# Nanobody substitutions against a Coccomyxa UPF0235 protein

The target was the probable UPF0235 protein C15orf40 homolog from Coccomyxa.

Target sequence: MKSSRDNTQKRETQTTRGLPPYLRHLSGDSISIAVNVKPGSKVNNITVNKELVSLAISAPAREGEANASAASFLADVFGVKKRQVELSVGSKCREKVFKIYGLNSEQAMESLKQASCQP

Starting nanobody, numbered sequentially along the chain: QVQLVESGGGLAKPGGSLRLSCVATGTIFNINSMGWYRQAPGKDRELVAEIIGRDFLIYADSVKGRFTISRDDAKNAVYLQMSDLKSEDTAVYYCNISLNRLVRGRARLQDYWGQGTRVTVSS

In silico complex, binder last:
Amino acid sequence: MKSSRDNTQKRETQTTRGLPPYLRHLSGDSISIAVNVKPGSKVNNITVNKELVSLAISAPAREGEANASAASFLADVFGVKKRQVELSVGSKCREKVFKIYGLNSEQAMESLKQASCQP
Amino acid sequence: QVQLVESGGGLAKPGGSLRLSCVATGTIFNINSMGWYRQAPGKDRELVAEIIGRDFLIYADSVKGRFTISRDDAKNAVYLQMSDLKSEDTAVYYCNISLNRLVRGRARLQDYWGQGTRVTVSS
């Protein structure tokens, strides 16, 4: 299923000041997040520091499975539907960029803060 | 906490039109998405149309150009305008609203569903 934006959507100037390097505001209610993905873990886990986000993913190291599992895990972390999470860059790389529709940078930062506070 | 009531279903002829309405009541905040799904006899429930966030629209390929989703935030309502109806549009249509809530500081997606409204398209 392809998704598209409304042709009449207004452009708004938005600032990315104060955002960590792995997070960018995109037009509308969208963000991108850069993550490192490590497949083959026992459980899904997320680690967040000032410079990067790392995902441990329980899916096998097969390209499509790791990508799909990472997207699903991100959807869970951010409280959004799977179809709101789209792999943008890095299909065959550990370093990946996902686009998340319907999520603003403030919501994203709060979700990452809470996820990083887990023991 | 959230109740959804659909209306506007019924019988239509091929080429006809119907407008489905869904009104949400209860504690409604932080709407992640509002949408319509349908389930034909013997088939799985499928997405028909959805508004994600303020204005990101998704339509199933089978309904593009024929159906239009819209919302009225003052009434907490979502609508599906169905035009050029076909027999394959026959189904029970369900309204869905998903909320993004913070539960003990963690984001969680909570889905709410209506009871369904029947649409029958036949000559």

All structures and changes in binding described here were predicted by computation, not measured.

## CDR3 and CDR2 near target Phe78 and Asp29

Ala107Pro replaced a CDR3 alanine that rested against target Phe78. The call for this variant was that predicted binding went up, and it became the running best. Proline kept the Phe78 contact, although binder Asn96 lost its hydrogen bond to target Lys81. The ring may have stiffened the loop in a shape suited to this surface.

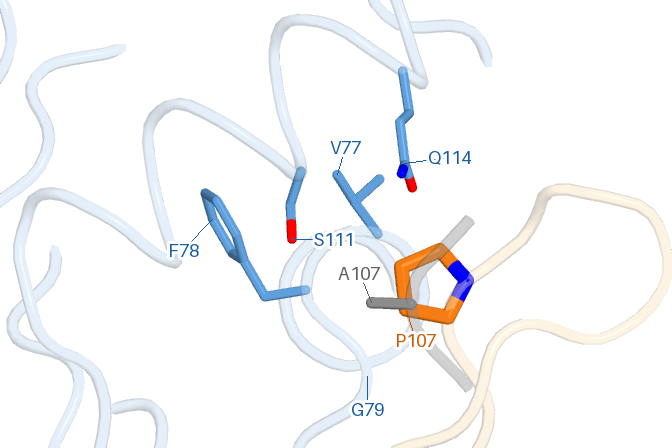
Ala107Pro is shown with the old side chain in gray, the new one in orange, and target Val77, Phe78, Gly79, Ser111 and Gln114 in blue. Throughout, dashed lines are the polar contacts of just the one model drawn; the text goes by what most predictions agree on, which may be fewer bonds.

Arg54Lys changed a CDR2 residue whose backbone hydrogen-bonded to target Asp29. With lysine in place, the nanobody was predicted to bind much as before, so the running best stood. The bond survived, as expected of one that needs no particular side chain.

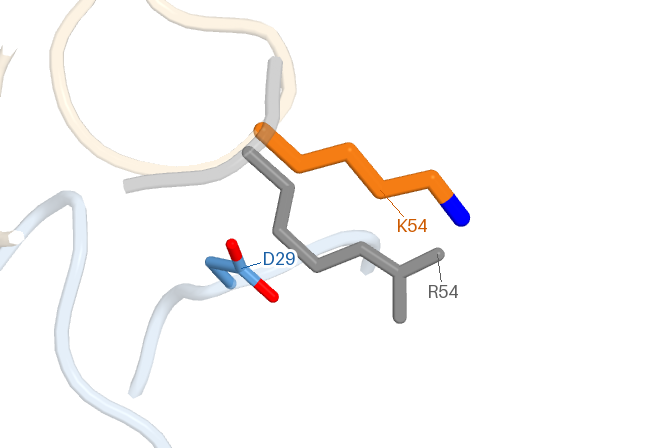
Arg54Lys is shown beside target Asp29.

Asp55Ser altered the next CDR2 residue, which had no consistent contact with the target. The modelled complex stayed about as stable, and the substitution was not kept. Serine found no steady partner either, suggesting that the negative charge here mattered little.

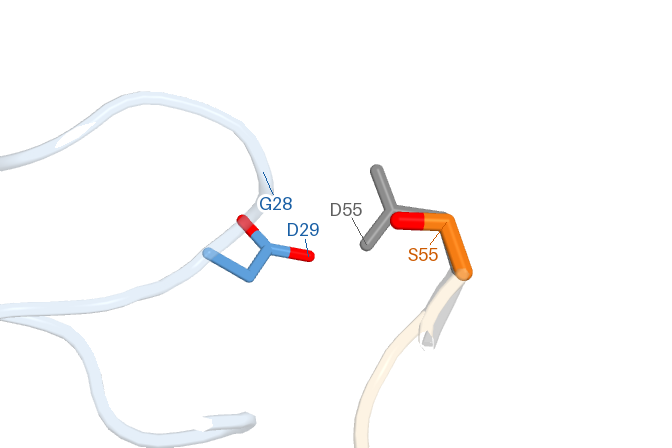
Asp55Ser is shown with target Gly28 and Asp29.

## Around target Lys81 and Gln84

Asn96Tyr enlarged a CDR3 residue that only grazed target Lys81 in the running best. Predicted binding was sharply down, and the variant was dropped. Tyrosine merely brushed target Lys81 and Arg83. Target Lys81 gained a salt bridge to binder Asp111 but lost both its hydrogen bond to binder Ser33 and its salt bridge to binder Glu50. The bulky ring probably displaced the lysine from its polar partners.

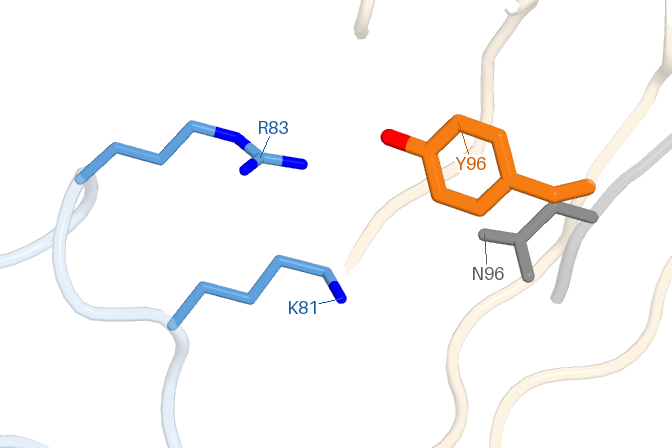
Asn96Tyr is shown with target Lys81 and Arg83.

Leu109Gln put a polar side chain in place of a CDR3 leucine that lay across target Gly79, Val80 and Lys81. Once it was introduced, the nanobody was predicted to bind far more loosely, so leucine stayed. Glutamine still lay against target Val80 and Lys81 and hydrogen-bonded to target Gln84 and the Gly79 backbone. However, binder Asn100 lost its bonds to the backbone of target Phe78 and Gly79. The new bonds apparently could not make up for those and for leucine's nonpolar surface.

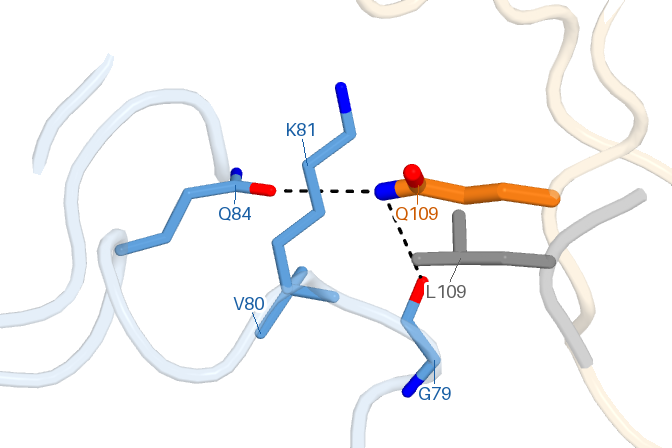
Leu109Gln is shown with target Gly79, Val80, Lys81 and Gln84.

Asn32Pro removed a CDR1 asparagine that hydrogen-bonded to target Gln84. Owing to this substitution, the modelled complex weakened greatly, and it was discarded. No reliable binding arrangement emerged, so new contacts could not be assigned. Loss of the asparagine's amide was a plausible cause.

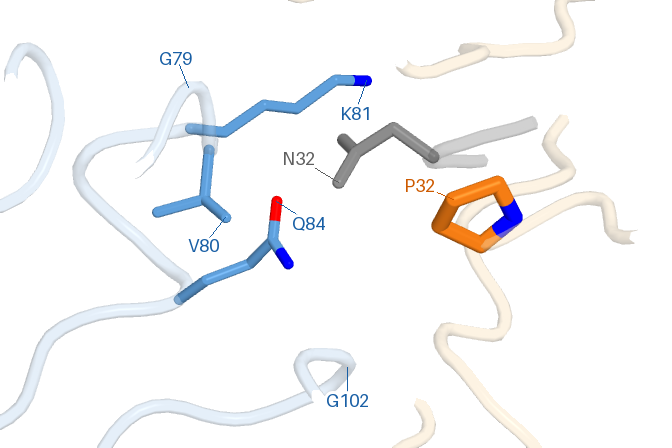
Asn32Pro is shown with target Gly79, Val80, Lys81, Gln84 and Gly102.

## CDR3 positions 106 to 108, with CDR1 and CDR2

Arg106Glu reversed the charge of a CDR3 residue that lightly touched target Gln118. The prediction was that binding went down, and the running best was unchanged. Glutamate made no lasting contact. An acid may have been unwelcome on a loop that passed near target Asp76, though no direct repulsion appeared.

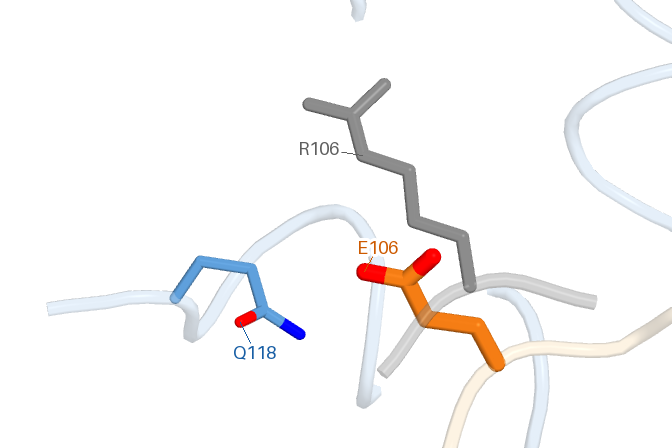
Arg106Glu is shown beside target Gln118.

Arg108Lys shortened a CDR3 side chain that formed a salt bridge with target Asp76. The variant was expected to bind about as tightly as the running best and was not kept. Lysine lost the bridge and only skimmed target Gly79, which suggested that this ion pair contributed little.

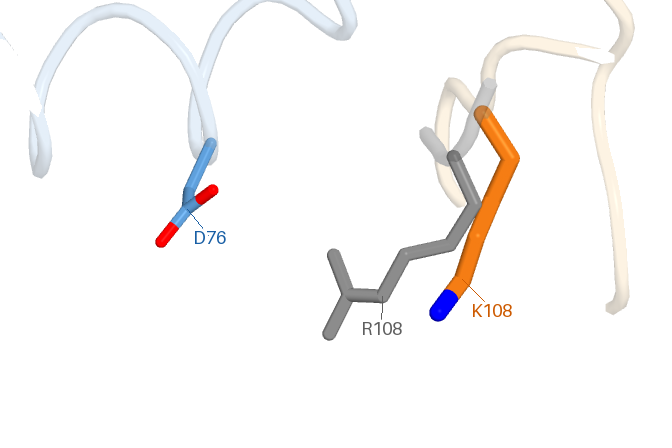
Arg108Lys is shown beside target Asp76.

Asn32Ser placed a smaller polar residue at the CDR1 position that hydrogen-bonded to target Gln84. The predicted complex became much weaker, and asparagine was retained. Again, the nanobody could not be placed on the target with confidence. Since serine fared as poorly as proline, backbone rigidity alone was an unlikely explanation, and the reach and bonding pattern of asparagine seemed to matter.

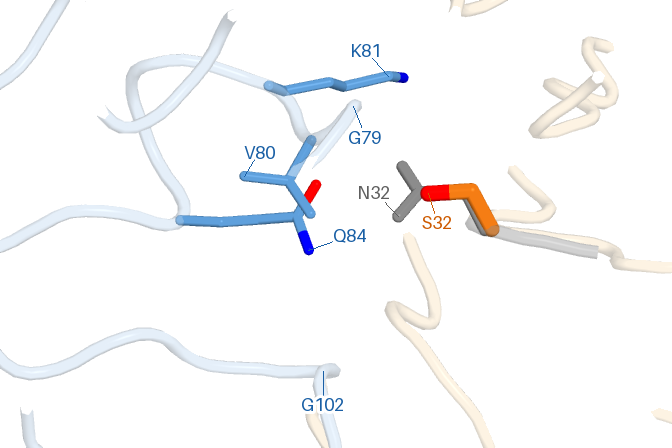
Asn32Ser is shown with target Gly79, Val80, Lys81, Gln84 and Gly102.

Arg106Trp put a large aromatic group where the CDR3 arginine had grazed target Gln118. Computed binding was down, and the variant was set aside. Tryptophan settled against target Val77 and Ala115, normally suitable nonpolar partners, so the contacts did not explain the decline.

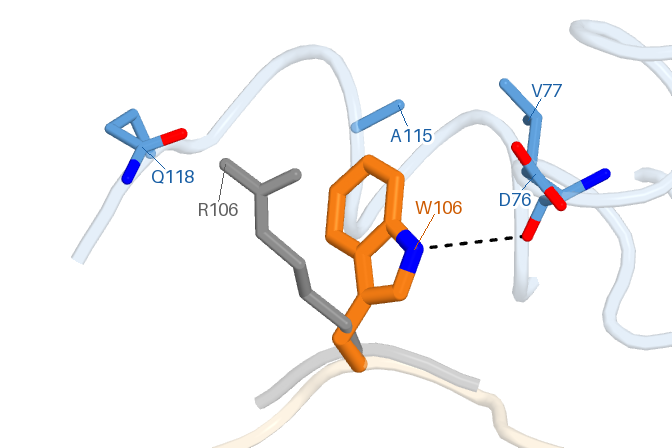
Arg106Trp is shown with target Asp76, Val77, Ala115 and Gln118.

Pro107Ile exchanged the CDR3 proline resting on target Phe78 for a branched hydrophobic residue. With isoleucine there, the nanobody was predicted to bind far less tightly, so proline stayed. Isoleucine lay against target Gly79 instead. Binder Asn96 regained its bond to target Lys81, but binder Asn100 lost both bonds to the backbone of target Phe78 and Gly79. As with Leu109Gln, a large drop accompanied that loss, hinting that these neighbours held CDR3 in register.

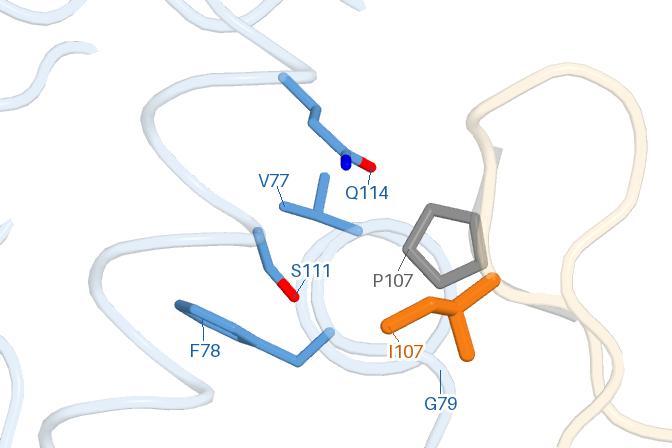
Pro107Ile is shown with target Val77, Phe78, Gly79, Ser111 and Gln114.

Asp55Gln lengthened and neutralized the CDR2 residue that lacked a steady target partner. The modelled complex held much as before, and the running best stood. Glutamine reached target Gly28, but this peripheral contact evidently added little.

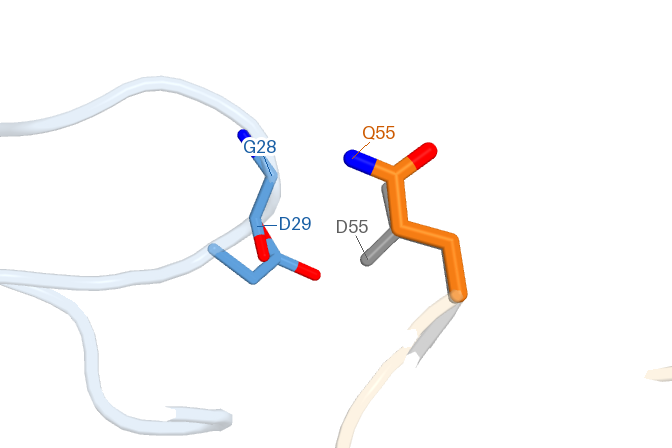
Asp55Gln is shown with target Gly28 and Asp29.

Arg106Tyr replaced the arginine's glancing contact with target Gln118 with a ring bearing a hydroxyl. The call was that predicted binding fell, and tyrosine was not kept. It both lay against target Gln118 and hydrogen-bonded to it. As with tryptophan, closer contact brought no benefit, for reasons the structure left unclear.

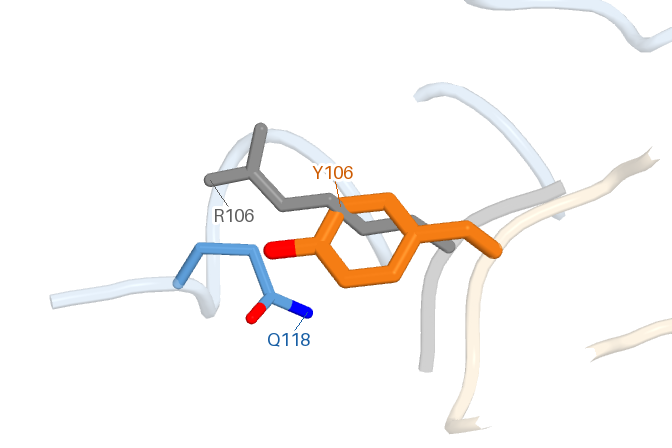
Arg106Tyr is shown beside target Gln118.

## The target's Phe78 patch and the Asp29 edge

Asn100Arg lengthened the CDR3 residue that hydrogen-bonded to the backbone of target Phe78 and Gly79. Once it was introduced, the nanobody was predicted to bind more tightly, and this variant, which also carried Ala107Pro, became the running best. Arginine kept both bonds, lay against target Leu103 and hydrogen-bonded to target Ser111. Elsewhere, binder Arg54 gained a salt bridge to target Asp29. The long side chain, with several hydrogen-bond donors, probably helped by linking the backbone site to the neighbouring helix.

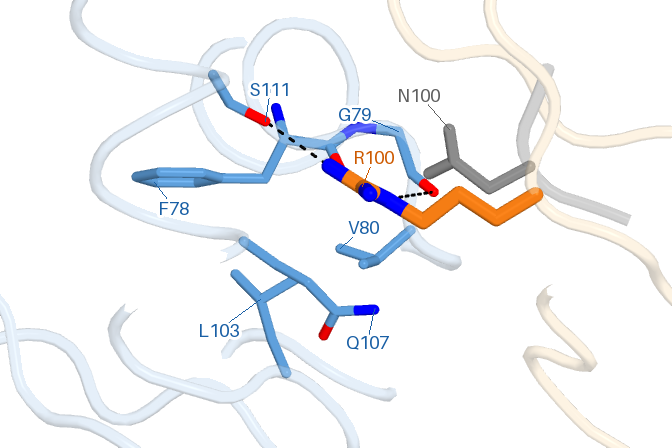
Asn100Arg is shown with target Phe78, Gly79, Val80, Leu103, Gln107 and Ser111.

Arg106His changed a CDR3 arginine that, in the new running best, formed a salt bridge with target Asp76. The computed complex remained about as strong, and arginine was retained. Histidine just reached target Gln114, and the salt bridges from binder Arg108 to target Asp76 and from binder Arg54 to target Asp29 also disappeared. These pairings therefore seemed dispensable. Histidine may have been tolerated because it was neither acidic nor as large as tryptophan or tyrosine, although it was tested in a different background.

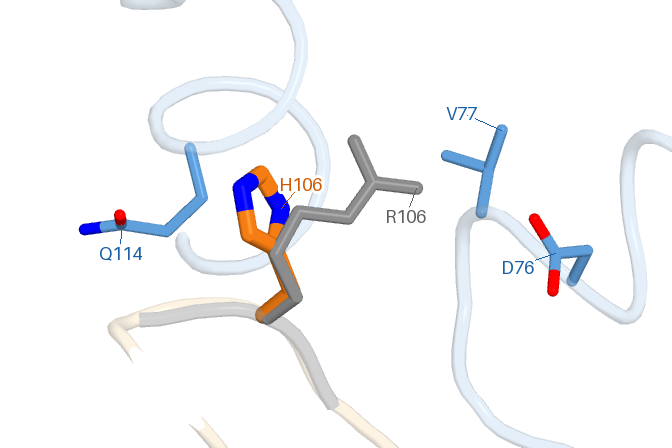
Arg106His is shown with target Asp76, Val77 and Gln114.

Arg54Asp reversed the charge of the CDR2 residue that now met target Asp29 through packing, a salt bridge and a backbone hydrogen bond. Predicted binding was flat, leaving the running best in place. Aspartate kept the backbone bond and the packing while bringing two negative charges close together. Taken with Arg54Lys, this suggested that side-chain identity counted for little here.

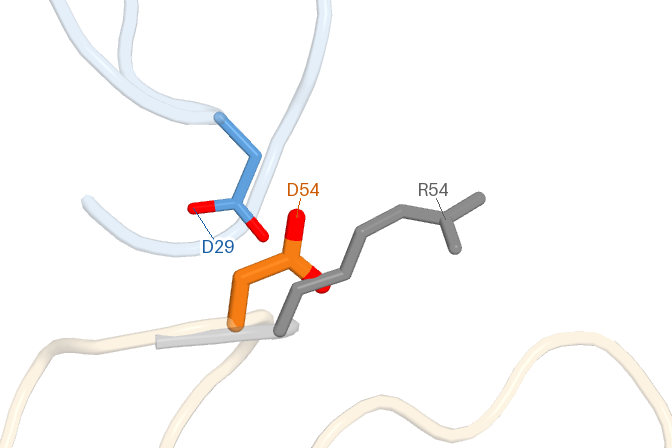
Arg54Asp is shown beside target Asp29.

Pro107Ser put a small polar residue where the CDR3 proline lay against target Phe78 and Gly79. The variant was predicted to bind more loosely and was dropped. Serine made only faint contact with target Asp76, Phe78, Gly79 and Ser111. Binder Arg54 and Arg108 lost their salt bridges, but Arg106His had shed those without evident cost. Loss of proline's compact, rigid fit was the likelier cause, consistent with alanine and isoleucine also falling short.

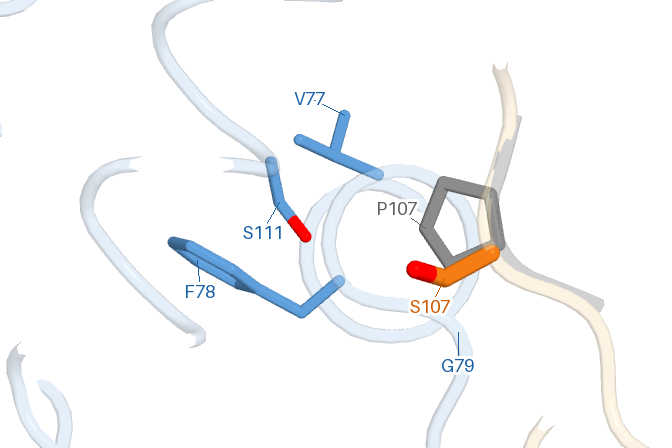
Pro107Ser is shown with target Val77, Phe78, Gly79 and Ser111.

## The interface as a whole

The best design overall carried Ala107Pro and Asn100Arg. It was predicted to bind far better than the starting nanobody, with a confidently modelled interface.

Final sequence: QVQLVESGGGLAKPGGSLRLSCVATGTIFNINSMGWYRQAPGKDRELVAEIIGRDFLIYADSVKGRFTISRDDAKNAVYLQMSDLKSEDTAVYYCNISLRRLVRGRPRLQDYWGQGTRVTVSS

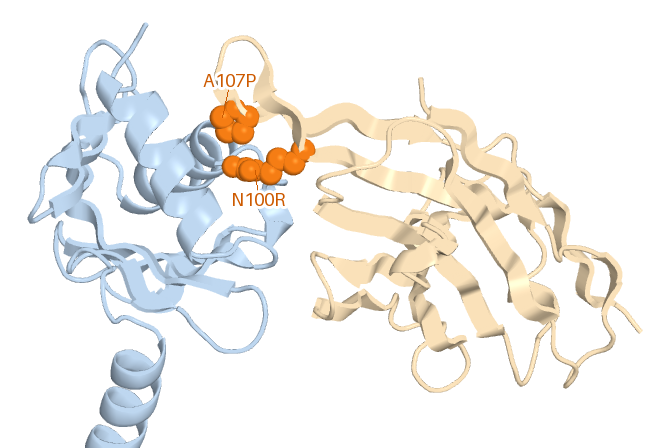
The final complex is shown with the target in pale blue, the binder in pale orange and the side chains that differ from the start as orange spheres.

The predictions favored a binder that gripped the target stretch from Phe78 to Gln84. In CDR3, that meant arginine at 100 to bond to the target backbone and reach target Ser111, a rigid proline at 107 against target Phe78, and a nonpolar leucine at 109 over target Gly79 to Lys81. In CDR1, it meant asparagine at 32 facing target Gln84.

Target Lys81 and Arg83 were met by polar and acidic groups from binder Ser33, Tyr37 and Glu50, while binder Ile52 and Phe56 covered target Tyr101. None of these binder residues was varied, so their importance was inferred from the models alone.

The predictions disfavored bulk at binder position 96, an acid or large aromatic at 106, and substitutions that pulled residue 100 off the target backbone. Binder positions 54, 55 and 108 tolerated the changes tried, and salt bridges to target Asp29 and Asp76 appeared to add little predicted affinity.